Editing a nanobody against Clostridium FlgN

The target is the FlgN protein from Clostridium, or possibly one domain of it: MEIDVEVIINKLEYKVNELTFRNKDLEKLGAIKDSLDEEYRCELIKEFLSLSLNNKNISITGDIARGNREIAQLRLNRDLAKIRYYSMKSSIENIKIEIEVLRGMLTWLSAEF

The starting binder is a nanobody of 124 residues: QVQLVESGGGLVQAGGSLTLSCVASGRTSGLVQMGWFRQAPGKEREFVAAIERIGDTTNYADSVKGRFTISRDDAKNTVYLQMNSLKPEETAVYYCAATYDWELTSDPSDYDYWGQGTQVTVSS

The site is helical. It offers greasy side chains (L29, I32, L36, L80, A81) among polar and charged ones (D25, K28, S35, E39, Q73, N77, R84). At the start, the binder's R27 in CDR1 forms salt bridges with target E39 and E43, residues 53 to 55 in CDR2 lie along target D25 to I32, and W102 in CDR3 rests on target L29, I32, A81 and R84.

Numbering runs sequentially along each chain, not by an antibody scheme. All structures and binding outcomes here come from predictions of the interface, not from measurement. Each mutant is compared with the parent sequence, meaning the best design so far.

With G30D, the binder is predicted to grip the target worse. The glycine in CDR1 only grazes target I32 and L36, and the mutant has no reliable pose. An acid probably makes a poor neighbor for those greasy side chains.

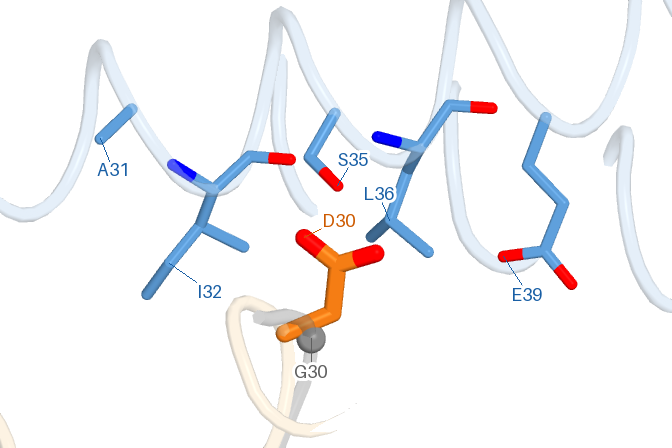
G30D laid onto the parent's pose near target I32, S35, L36 and E39, with the old side chain gray, the new one orange and target residues blue. Only one of the repeated predictions is pictured each time, with dashes for its possible hydrogen bonds; some don't hold up in repeat predictions, and the text doesn't count them.

The E52L edit is predicted to improve binding. Neither side chain at this CDR2 position keeps a steady contact with the target, so the effect looks indirect. Elsewhere, the binder's S29 now meets target S35, its Y100 leans on target N77, and its E103 forms a salt bridge with target R84. This mutant becomes the parent sequence.

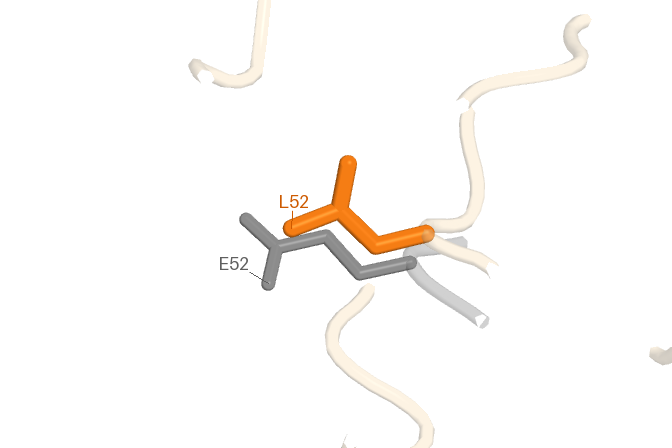
E52L, with no target residue close enough to be drawn.

The modelled interaction suffers with G30V+T99S+Y100S. In the parent, G30 brushes target L36, T99 has no steady partner, and the Y100 ring lies against target N77. The mutant cannot be placed with confidence, and no single edit can take the blame.

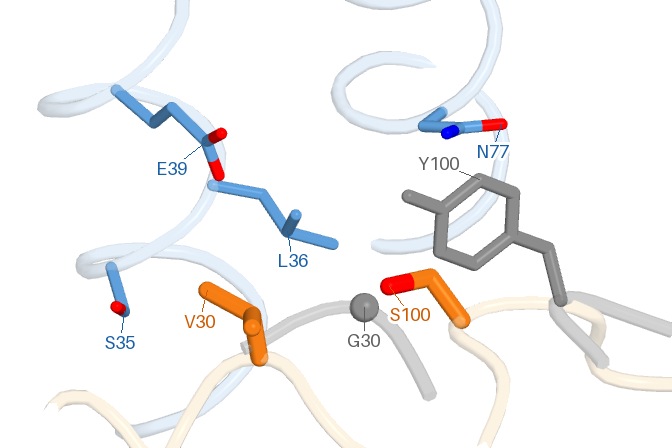
The G30V and Y100S edits, with target S35, L36, E39 and N77.

For R53T, binding is expected to fall far below that of the parent sequence. The long arginine in CDR2 lies against target I32. A short threonine may be unable to replace that contact in this setting, though no dependable pose emerges to confirm it.

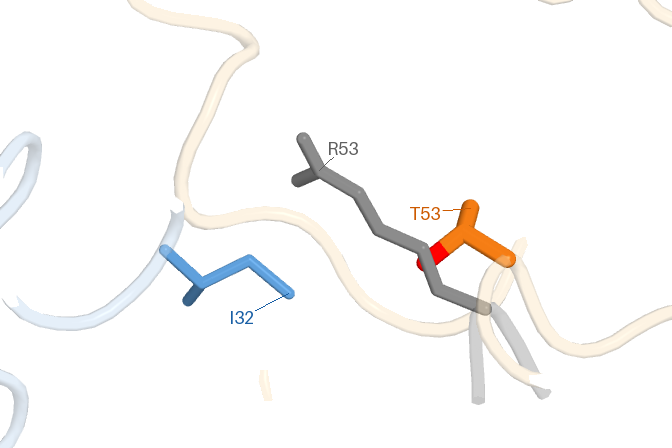
R53T beside target I32.

Predicted binding is much poorer with S29D+G30L+R53S. The binder's S29 had touched target S35 and L36 and hydrogen-bonded to target E39, so an aspartate there could set acid against acid. The mutant also adds bulk near target L36 and removes the arginine from target I32. Its pose is uncertain, and these effects cannot be separated.

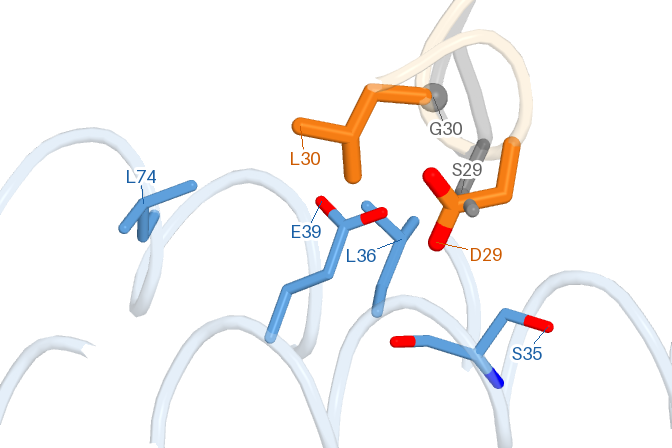
S29D and G30L laid onto the parent's pose, with target S35, L36, E39 and L74.

With R27V+S29Y+G55Y, the computed grip weakens. Valine cannot keep R27's salt bridge to target E43. Large rings also replace S29, which bonded to target E39, and G55, whose backbone bonded to target D25. Lost charge pairing or crowding could be responsible, but there is no trustworthy pose to consult.

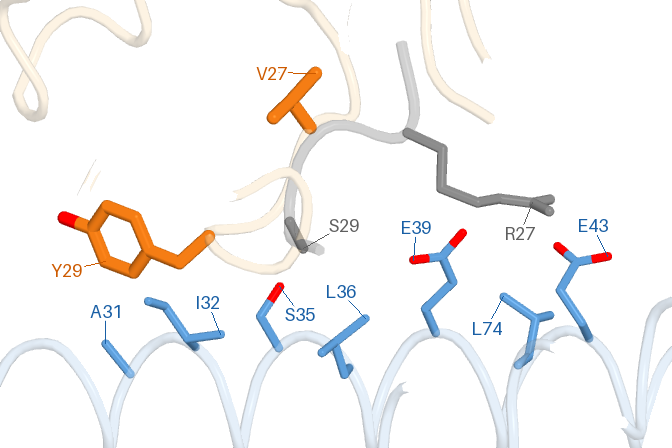
R27V and S29Y among target I32, S35, L36, E39 and E43.

The predicted interaction suffers with R53G. Glycine leaves no side chain to cover target I32 and may loosen CDR2, and the binder finds no clear placement. The predicted loss is smaller than with threonine, so side-chain length alone does not explain this position.

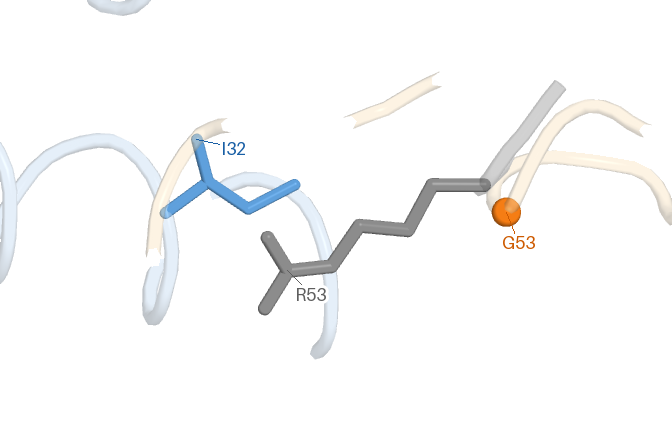
R53G next to target I32.

Binding is expected to drop steeply with W102G. The tryptophan spans target L29, I32, A81 and R84, a mostly greasy patch well suited to a broad, flat ring. Glycine removes all of that surface, a likely reason the mutant has no settled pose.

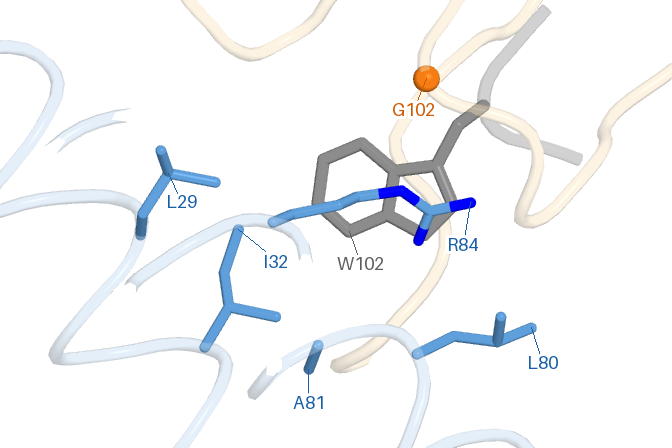
W102G with target L29, I32, L80, A81 and R84.

Modelling S29Y+G55F+W102L suggests far poorer binding. Leucine is greasy but offers the same target patch much less surface than tryptophan, while rings again replace the small residues facing target E39 and D25. The placement is unreliable, and any of these edits could contribute.

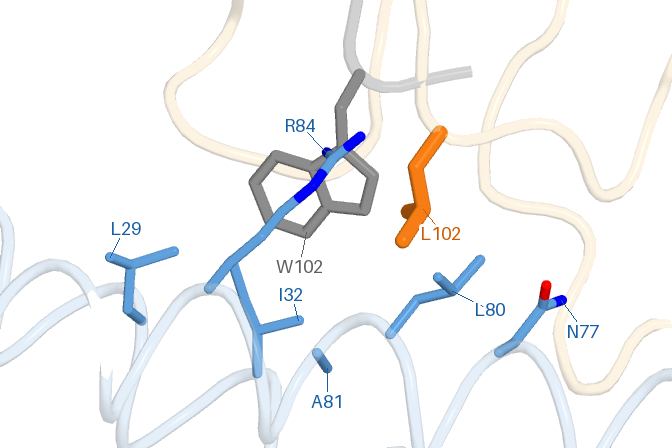
The W102L edit, with target L29, I32, N77, L80, A81 and R84.

With I54Q, the binder is predicted to hold the target far less well. The isoleucine in CDR2 nestles against target D25, K28, L29 and I32. No firm pose is found with glutamine, whose polar amide is probably a poor substitute against the leucine and isoleucine.

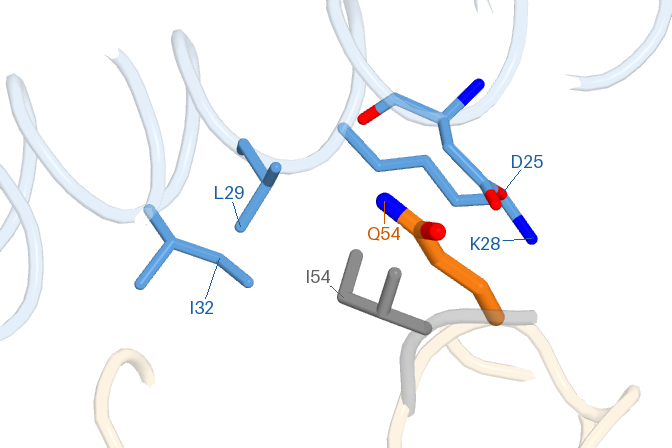
I54Q laid onto the parent's pose, with target D25, K28, L29 and I32.

The predicted interaction benefits from G30V+R53T+Y100S. The pose shifts, and V30 settles against target S35 and L36, where glycine hardly reached. T53 gives up the arginine's contact with target I32 and makes a backbone hydrogen bond to target K28, while S100 trades ring packing on target N77 for a backbone hydrogen bond. The binder's R27 leaves target E43 for E38 and the backbone of S35, and its R72 comes near the like-charged target K28.

Each of these edits appeared earlier in a mutant predicted to be worse, so they seem to depend on one another, perhaps because together they let the binder sit differently. The whole set enters the parent sequence.

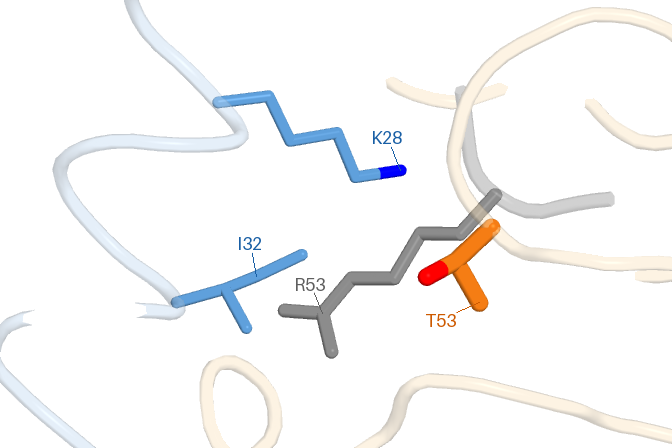
The R53T edit within the combined mutant, with target K28 and I32.

With S100Q, binding is expected to decrease sharply, and the pose becomes uncertain. The serine's hydrogen bond to target N77 involves backbone, which requires a close approach. Tyrosine was accommodated here before the shift, so the longer glutamine may simply fit badly in the new arrangement.

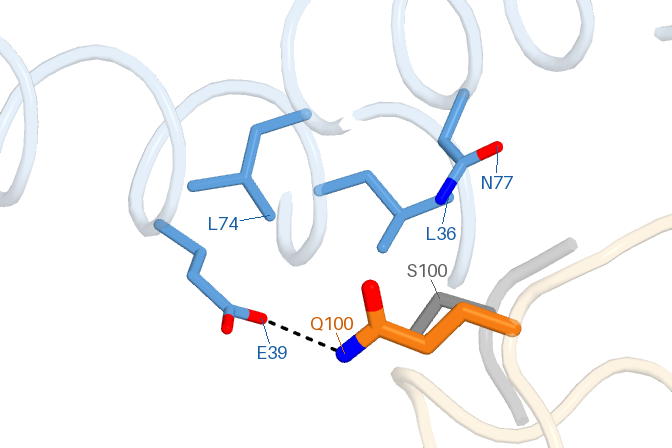
S100Q with target L36, E39, L74 and N77.

Predictions for G55D+D56E+D101N point to poorer binding. Position 55 loses its light touch on target D25, possibly because the two acids repel. Position 56 has no steady contact either way, and N101 skims target Q73 and N77 just as the aspartate did. The binder's I54 also loses target I32 and its W102 loses target L29, so weaker greasy packing may be the cost.

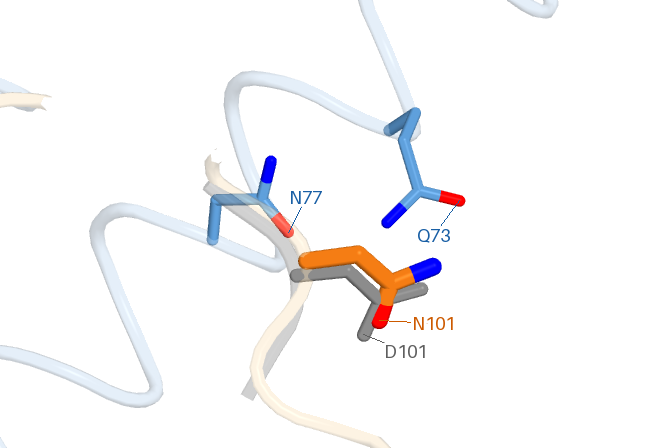
The D101N edit beside target Q73 and N77.

With D101R, the binder is predicted to grip the target far better. Where aspartate only skimmed target Q73 and N77, arginine lies along Q73 and hydrogen-bonds to it. Its length and donor-rich tip appear well matched to the glutamine's amide, apparently outweighing W102's lost contact with target I32. D101R is carried into the parent sequence.

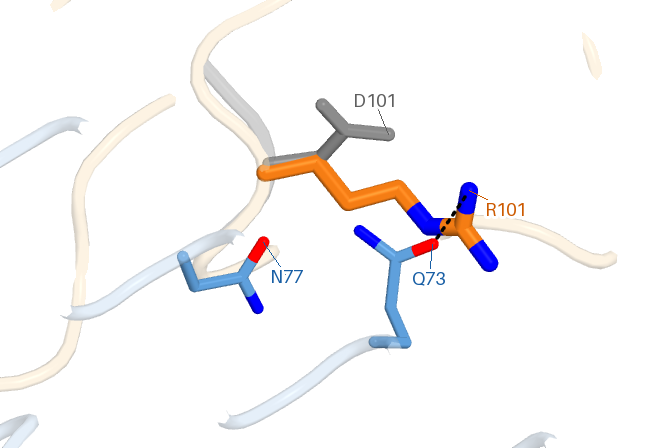
D101R with target Q73 and N77.

The computed interaction suffers with W102Y. In this parent, tryptophan touches target L29, N77, L80, A81 and R84 and hydrogen-bonds to the backbone of N77. Tyrosine keeps L80, A81 and R84 but loses L29 and N77, including the bond. A single ring seems too small to span the patch, and its hydroxyl does not stand in for the indole NH.

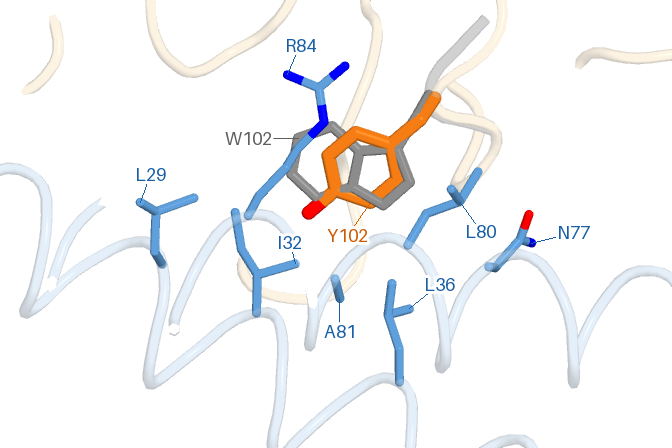
W102Y with target L29, I32, N77, L80, A81 and R84.

For L52P+R101K+W102F, binding is expected to decrease. Proline drops the leucine's faint contact with target R84, and lysine still lies on target Q73 but without the hydrogen bond. Phenylalanine, like tyrosine, loses target L29 and N77. The binder's I54 gains contact with target D25, which apparently does not compensate, though the edits' separate shares are unknown.

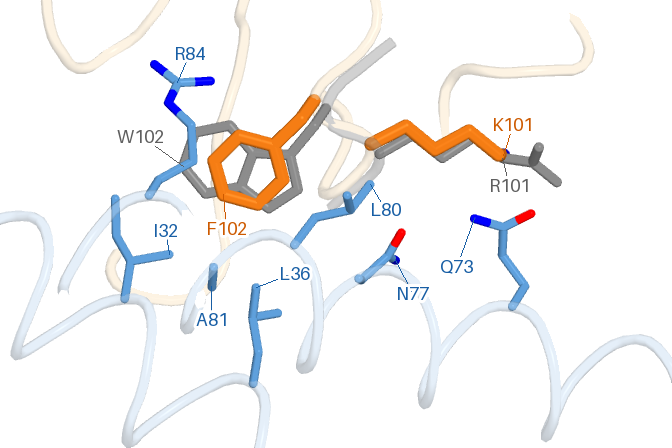
R101K and W102F with target Q73, N77, L80, A81 and R84.

The best design overall is the D101R mutant, which carries G30V+E52L+R53T+Y100S+D101R relative to the start. It is predicted to bind far better than the starting nanobody, with moderate confidence in the modelled interface.

Its sequence is: QVQLVESGGGLVQAGGSLTLSCVASGRTSVLVQMGWFRQAPGKEREFVAAILTIGDTTNYADSVKGRFTISRDDAKNTVYLQMNSLKPEETAVYYCAATSRWELTSDPSDYDYWGQGTQVTVSS

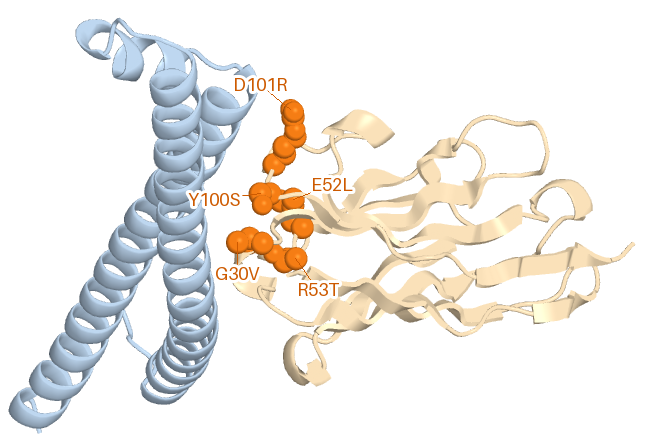
The final complex, with the target pale blue, the binder pale orange and side chains that differ from the start as orange spheres.

For this target, the predictions favor two greasy anchors on the binder. One is tryptophan at 102, covering target L29, L80, A81 and R84 and bonding to the backbone of N77. The other is isoleucine at 54, against target K28, L29 and I32. They also favor arginine at 101, long enough to lie on target Q73 and hydrogen-bond to it.

Around these, they favor valine at 30 against target S35 and L36, with threonine at 53 and serine at 100 making backbone hydrogen bonds to target K28 and N77, but these have support only as a set. Leucine is preferred over glutamate at 52, apparently for indirect reasons. In the framework, D74 pairs with target K28, while R72 remains close to that same positive charge.

The predictions argue against smaller side chains at 102, glutamine at 54 or 100, aspartate at 30, and shortening residue 53 on its own. Rings or acids at 29 and 55 also look unpromising, although they were only tried alongside other edits.